A histidine sat partway along a helix near the C-terminus of the target, a MarR family transcriptional regulator from Pseudomonadota, offering a ring that could both make hydrogen bonds and lie against nonpolar side chains. A leucine and two alanines occupied the turns before it, and a lysine the turn after. The starting design, a 91-residue minibinder, met this stretch with its second and third helices.

Target sequence: MRDVTTPSPEPSKAEAEVSDAGKDADVATAAGASGASVTAGMDYVFAEQVGYLLRRAYQRHLAIFQNNAAVDNLTAVQFATLCALDEEGSRSQAELVKATGVDQATIRGIVERLKARDLITLSKDPADGRKVIIAITAEGRSVLRAMTPCAFKSSEDTLEPLNPAERLALLHTLRKIADVDGAD

Starting binder sequence: SNAALERNSSEEEVRDQLALLRVVLADATTRLFRALKSGKASEKRIRYLQAQIARVIDAYQRLSDKNKLEGVMTVEEAVAEAVRIAEEATQ

Co-folded model of the target and the binder:
């Protein structure tokens, strides 16, 4: 999810003086000439854009999940990772990246933490000794079972401002966007 | 008094929800028809679309049964509308 939203750099607290004139002259000139921001003059308001709204909604969901967690150390992304492993039994790291939409560096950290808790095992693919195969353990499945009610509650709480029709419409349209390139 | 006013506001909300569900139903049905017509969609994708359609139909039926408003489509009429739209969109 972080890959679909790029944080915009915050406007620097300008020393509004001359010290940045050489590089900031173009920005200052545009603002001074029109009296308006660059993007507002082009009818672009970043807070109305889908990327910003998705980031805000997702951050709200993560906080809700963390607050509802019955077992005090799985994040929403760690829980989703275990779910993806449970669905297929085992996956390579690349398959896990694809299944979860989580970047490879973050997945490596998650895998390390889940392994340290004995929720997954790692082995080498005998056909390709450089591939690592990740599989969920019986303890991992036990944690999933214990946390699933919390995951349902977190979804309900995240969607609480929406009526039932809006909830179905939101999930439908989000899936349309997520599946554009034929990802099953 | 307040009950009557509250019921009229509730009826407007129900009508809005039913209208939104019809939009979702038509779009999901159109996407299902395209997936089936292409012959290239996975069974997993087809099952997802069917499940979405089923959930929308169920929500529509439950909302209709609970409120029994006059002047709204029955679930059968809403489904027929969605199928007609999907057939037209996928010719």
């Amino acid at each position: 999810m972080r890959d679909v939203t790029t944080p915009s750099p915050e406007p620097s607290k300008a020393e509004a003086e001359v010290s940045d004139a050489g590089k900031d002259a173009d920005v200052a000139t545009a603002a001074g000439a029109s009296g308006a921001s660059v993007t507002a003059g082009m009818d672009y308001v970043f807070a109305e854009q889908v990327g910003y709204l998705l980031r805000r909604a997702y951050q709200r969901h993560l906080a809700i999940f963390q607050n509802n967690a019955a077992v005090d150390n799985l994040t929403a992304v760690q829980f989703a990772t275990l779910c993806a492993l449970d669905e297929e039994g085992s996956r390579s790291q690349a398959e896990l990246v694809k299944a979860t939409g989580v970047d490879q560096a973050t997945i490596r950290g998650i895998v390390e933490r889940l392994k340290a808790r004995d929720l997954i095992t790692l082995s080498k693919d005998p056909a390709d000794g450089r591939k690592v195969i990740i599989a969920i353990t019986a303890e991992g499945r036990s944690v999933l079972r214990a946390m699933t009610p919390c995951a349902f509650k977190s979804s309900e709480d995240t969607l609480e401002p929406l009526n039932p029709a809006e909830r179905l419409a939101l999930l439908h349209t989000l899936r349309k966007i997520a599946d554009v390139d034929g990802a099953d | 008094s307040n009950a009557a006013l509250e019921r009229n506001s509730s009826e407007e909300e129900v009508r809005d929800q039913l209208a939104l569900l019809r939009v979702v139903l038509a779009d999901a049905t159109t996407r299902l028809f395209r997936a089936l017509k292409s012959g290239k969609a996975s069974e997993k994708r087809i099952r997802y679309l069917q499940a979405q359609i089923a959930r929308v139909i169920d929500a529509y039926q439950r909302l209709s049964d609970k409120n029994k408003l006059e002047g709204v489509m029955t679930v059968e009429e809403a489904v027929a509308e969605a199928v007609r739209i999907a057939e037209e969109a996928t010719q």

Every structure and every verdict on binding here came from computation rather than experiment. Each edit was made on the best design so far, which I call the reference, and was judged against it.

Grafting Leu20→Lys onto the starting design greatly loosened its predicted grip on the target. Leu20, on the binder's second helix, had rested against the target's Ala165, Glu166 and Ala169, whereas the lysine design could not be placed on the target with confidence. The nearby glutamate might seem a good partner for lysine, but the rest of that patch was made of methyl groups, probably a poor place to bury a charge.

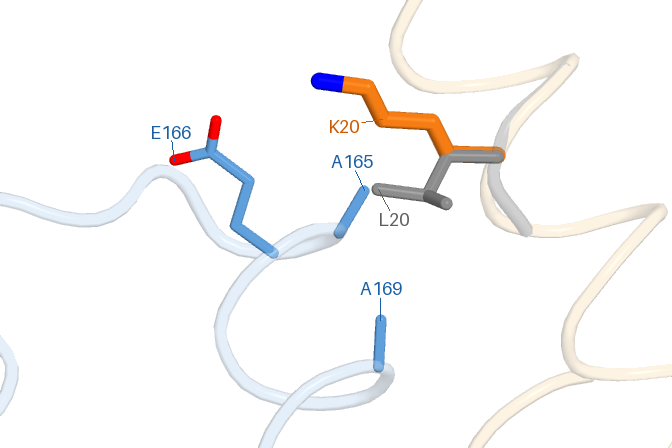
Binder Leu20→Lys, overlaid on the earlier pose, with the old side chain in gray, the new one in orange, and the target's Ala165, Glu166 and Ala169 in blue. In every panel, a dashed line is a polar contact in that particular model; the text follows the consensus of the predictions, so the two can differ.

According to the structural model, Leu20→Met decreased binding to the target. Methionine kept the position nonpolar, yet it too gave no reliable binding arrangement. I would infer that hydrophobicity alone was not enough, and that leucine's branched shape fitted the surface around target Ala165 and Ala169 better than a flexible, unbranched chain.

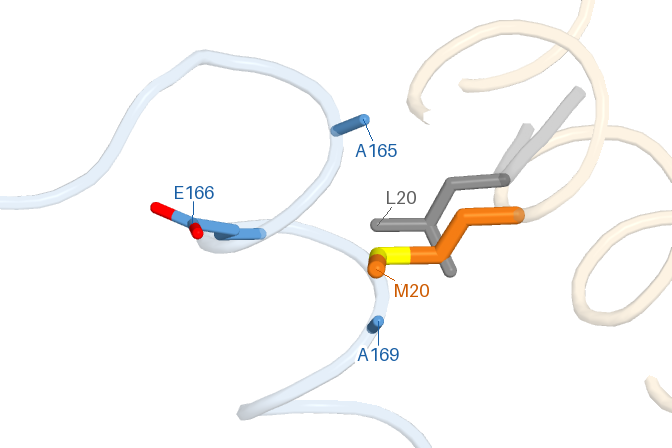
Binder Leu20→Met beside the target's Ala165, Glu166 and Ala169.

The Ala28→Leu design behaved, in prediction, as a binder equivalent to the reference. Ala28, farther along the second helix, had only grazed the target's His172. Leucine settled against that ring, but the hydrogen bond from binder Gln52 to the same histidine disappeared. The gain and the loss may have cancelled, and the edit was not kept.

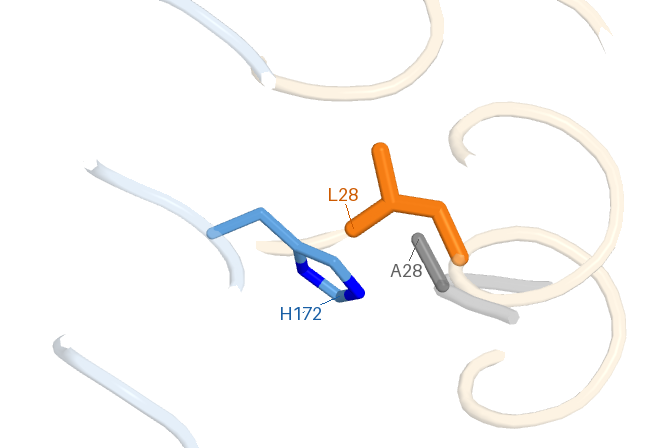
Binder Ala28→Leu next to the target's His172.

Putting Val56→Arg into the reference sharply weakened its computed hold. Val56, on the third helix, had made only glancing contact with the target's Leu168, but with arginine there the model found no convincing complex. A long, charged side chain probably could not be accommodated beside that leucine, so a light contact need not mean spare room.

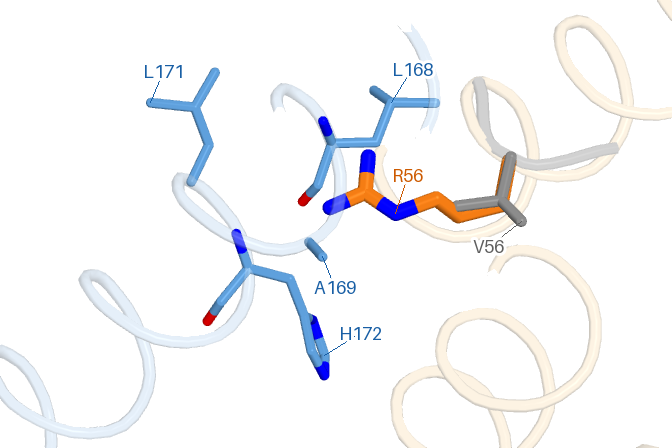
Binder Val56→Arg, overlaid on the earlier pose, with the target's Leu168, Ala169, Leu171 and His172.

In the model, Arg45→His left binding essentially unaffected. Arg45, on the third helix, had leaned on the target's C-terminal Asp184, which the shorter histidine scarcely reached. Chain ends are often mobile, so this contact may have been worth little. The starting design remained the reference.

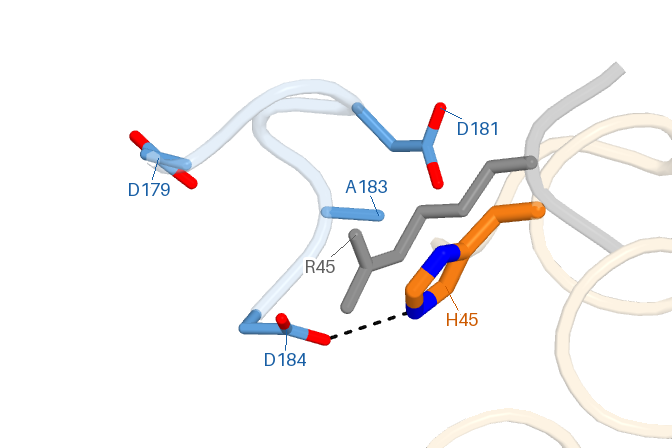
Binder Arg45→His near the target's Asp179, Asp181, Ala183 and Asp184.

The Asp27→Gln design was predicted to be a severely compromised binder. From the second helix, Asp27 had formed a hydrogen bond to target His172 and a salt bridge to target Lys176. With glutamine, the binder's placement became uncertain. An amide can still make hydrogen bonds but cannot form an ion pair, which suggested that the negative charge mattered.

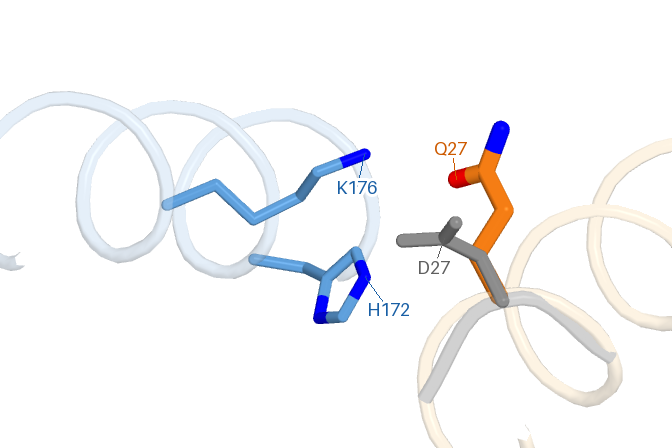
Binder Asp27→Gln, overlaid on the earlier pose, with the target's His172 and Lys176.

Grafting Gln52→Phe onto the reference greatly improved its predicted grip. Gln52, on the third helix, had been hydrogen-bonded to target His172. Phenylalanine gave up that bond and lay against both His172 and Leu168, while binder Arg45 picked up a contact with target Asp181. Covering the leucine and histidine with an aromatic ring was probably worth more than a hydrogen bond for which water could compete. This design became the reference.

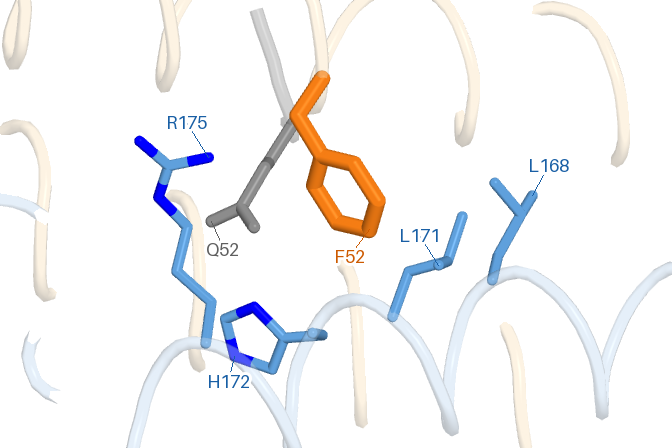
Binder Gln52→Phe among the target's Leu168, Leu171, His172 and Arg175.

By the model's account, Leu20→Tyr decreased binding by a wide margin. Tyrosine still met the target's Ala165 and Glu166, but it lost leucine's contact with Ala169. The long, flat ring apparently could not follow this surface as leucine had, despite its greater size.

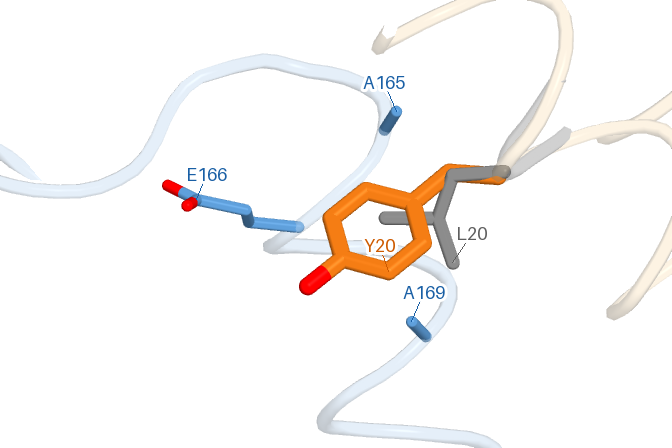
Binder Leu20→Tyr with the target's Ala165, Glu166 and Ala169.

The Arg55→Lys design came out of the calculation about level with the reference. Arg55, on the third helix, had lain against target Leu168, and lysine merely brushed it. The positive charge was conserved and the reduced packing seemed to cost little, perhaps because binder Phe52 also covered that leucine. Arginine stayed.

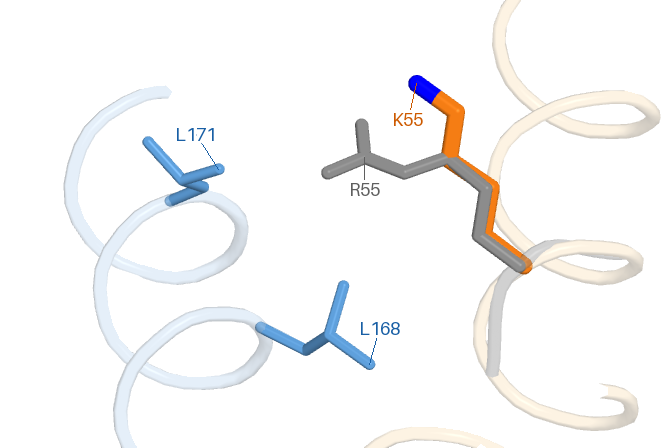
Binder Arg55→Lys beside the target's Leu168 and Leu171.

Introducing Gln17→Leu loosened the reference's modelled grip severely. Gln17, early in the second helix, had sat against target Asn163 and Ala165, where a loop ran into the target helix. The leucine design yielded no trustworthy complex. A polar amide may suit that partly polar junction better, although Gln17 had shown no hydrogen bond there, so its contacts did not fully explain a loss this large.

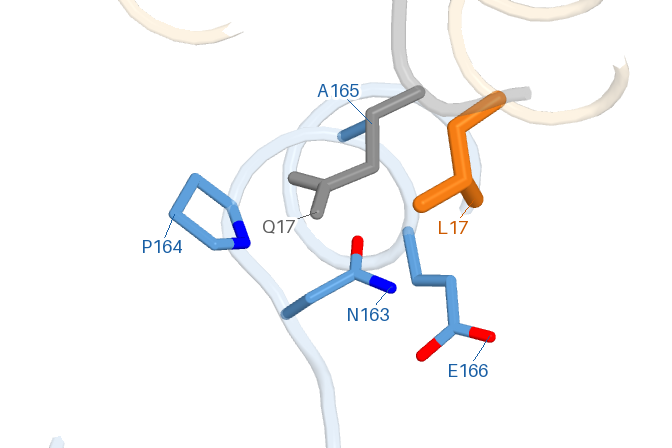
Binder Gln17→Leu near the target's Asn163, Pro164, Ala165 and Glu166.

According to the model, Leu20→Ala greatly reduced binding. Alanine kept only a faint touch on target Ala165 and no longer reached Glu166 or Ala169, presumably leaving a gap between the helices. Taken with lysine, methionine and tyrosine, this pointed to a position that needed leucine's size and shape as well as its nonpolar character.

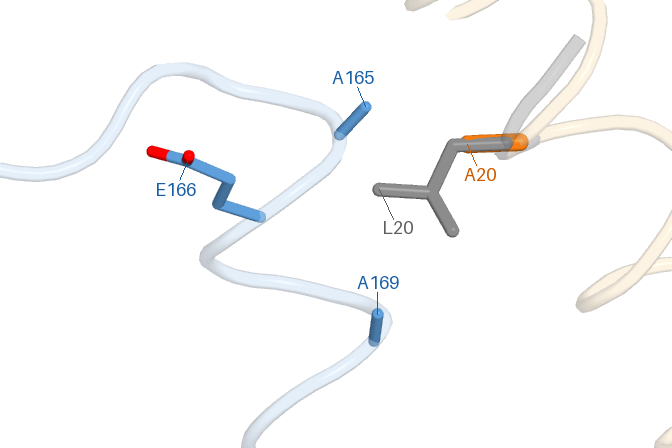
Binder Leu20→Ala opposite the target's Ala165, Glu166 and Ala169.

The Arg31→Met design behaved as an improved binder in the prediction. Arg31, a turn beyond Asp27 on the second helix, had pressed against target Lys176, bringing like charges close together. Methionine preserved the packing without the charge, so relief of that repulsion was the likely benefit. The edit joined Phe52 in the reference.

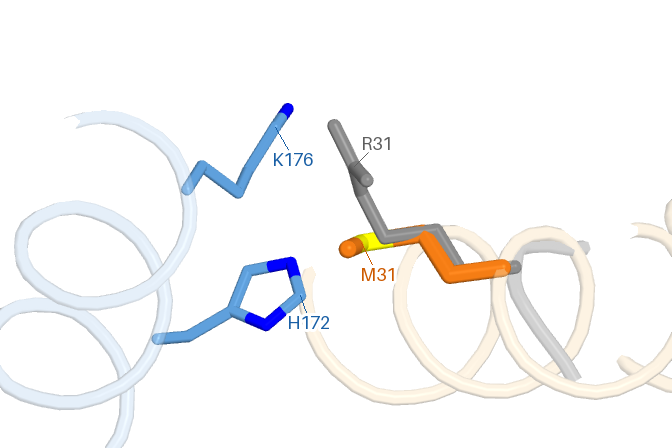
Binder Arg31→Met with the target's His172 and Lys176.

Adding Ser9→Tyr to the reference tightened its computed grip. Ser9, in the loop after the binder's first helix, had made no consistent contact with the target, whereas tyrosine rested on target Asn163 and Pro164. The first helix also gained contacts, with binder Ala3 meeting target Glu156 and binder Ala4 meeting target Pro164 and Arg167. Aromatic rings pair well with proline, and this one may have helped seat the binder's N-terminal end. It too was carried forward.

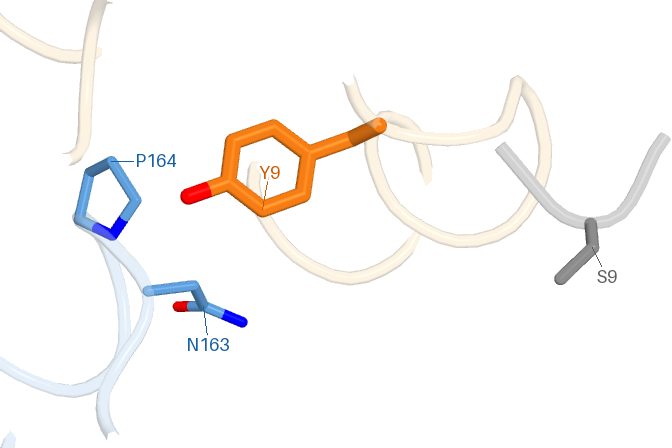
Binder Ser9→Tyr, with the old binder overlaid on the new pose, beside the target's Asn163 and Pro164.

In the structural model, Asp27→Trp decreased binding. Tryptophan still lay against target His172, but both the hydrogen bond to that ring and the salt bridge to Lys176 were gone. Binder Met31 gained contact with His172, while binder Val24 lost it and binder Leu21 came away from target Leu168. As with glutamine, removing the carboxylate seemed costly, and here the added bulk may also have disturbed the second helix's packing. Aspartate was retained.

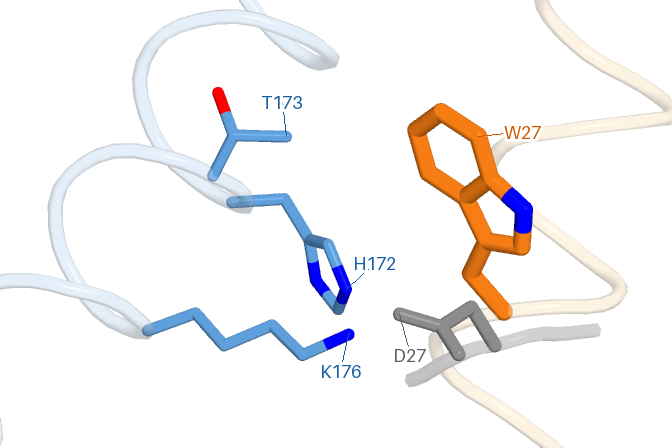
Binder Asp27→Trp alongside the target's His172, Thr173 and Lys176.

The Arg7→Ala design was predicted to bind about as well as the reference. Arg7, in the same loop as Tyr9, had made a salt bridge with target Glu160 and a hydrogen bond to its backbone, but had also sat near the positive charge of target Arg167. Alanine had no lasting contact, and binder Ala3 and Ala4 parted from target Glu156 and Arg167, respectively. Shedding the repulsion may have offset these losses, or these peripheral contacts may have contributed little. The reference kept its arginine.

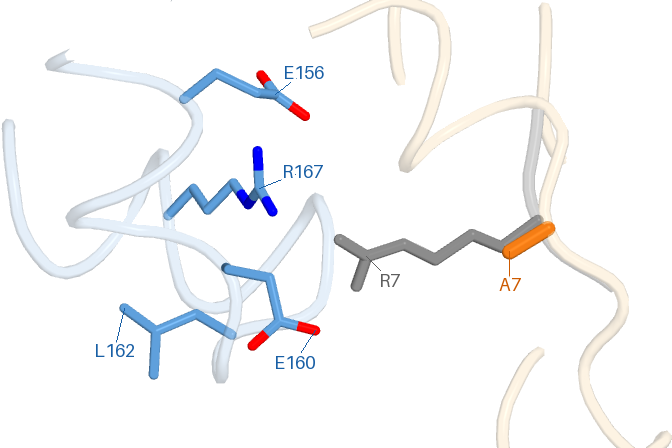
Binder Arg7→Ala near the target's Glu156, Glu160, Leu162 and Arg167.

The best design overall was therefore Ser9→Tyr/Arg31→Met/Gln52→Phe. It was predicted to bind far better than the starting design, and its interface was modelled with confidence.

Final binder sequence: SNAALERNYSEEEVRDQLALLRVVLADATTMLFRALKSGKASEKRIRYLQAFIARVIDAYQRLSDKNKLEGVMTVEEAVAEAVRIAEEATQ

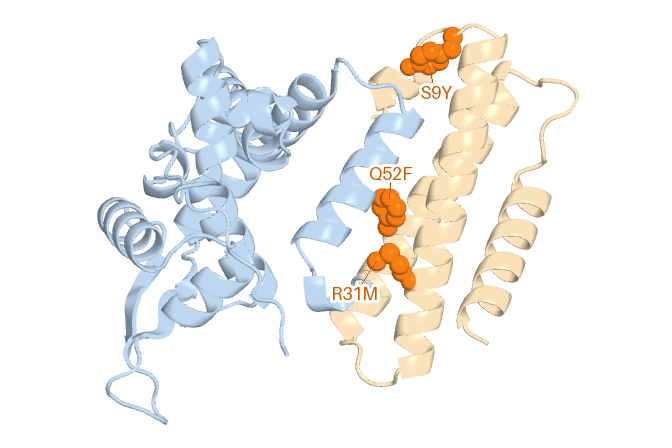
The whole final complex, with the target in pale blue, the binder in pale orange, and binder Tyr9, Met31 and Phe52 as orange spheres.

What the predictions favored against this target was close, mostly nonpolar packing along the helix from Pro164 to Lys176, with a few well-placed polar groups. On the binder's second helix, that meant leucine at position 20 against target Ala165, Glu166 and Ala169, accompanied by Leu21 and Val24, which were never varied. It also meant glutamine at 17 beside target Asn163, aspartate at 27 to engage target His172 and Lys176, and an uncharged side chain such as methionine at 31 against that lysine. Aromatic rings were favored at binder position 52, over target Leu168 and His172, and at position 9, over target Asn163 and Pro164.

Binder positions 7, 28, 45 and 55 each tolerated the one replacement tried, with no predicted gain. The things to avoid, on these predictions, were a charged, smaller, bulkier or more flexible residue at 20, leucine at 17, loss of the negative charge at 27, a positive charge facing target Lys176, and arginine at 56 beside target Leu168.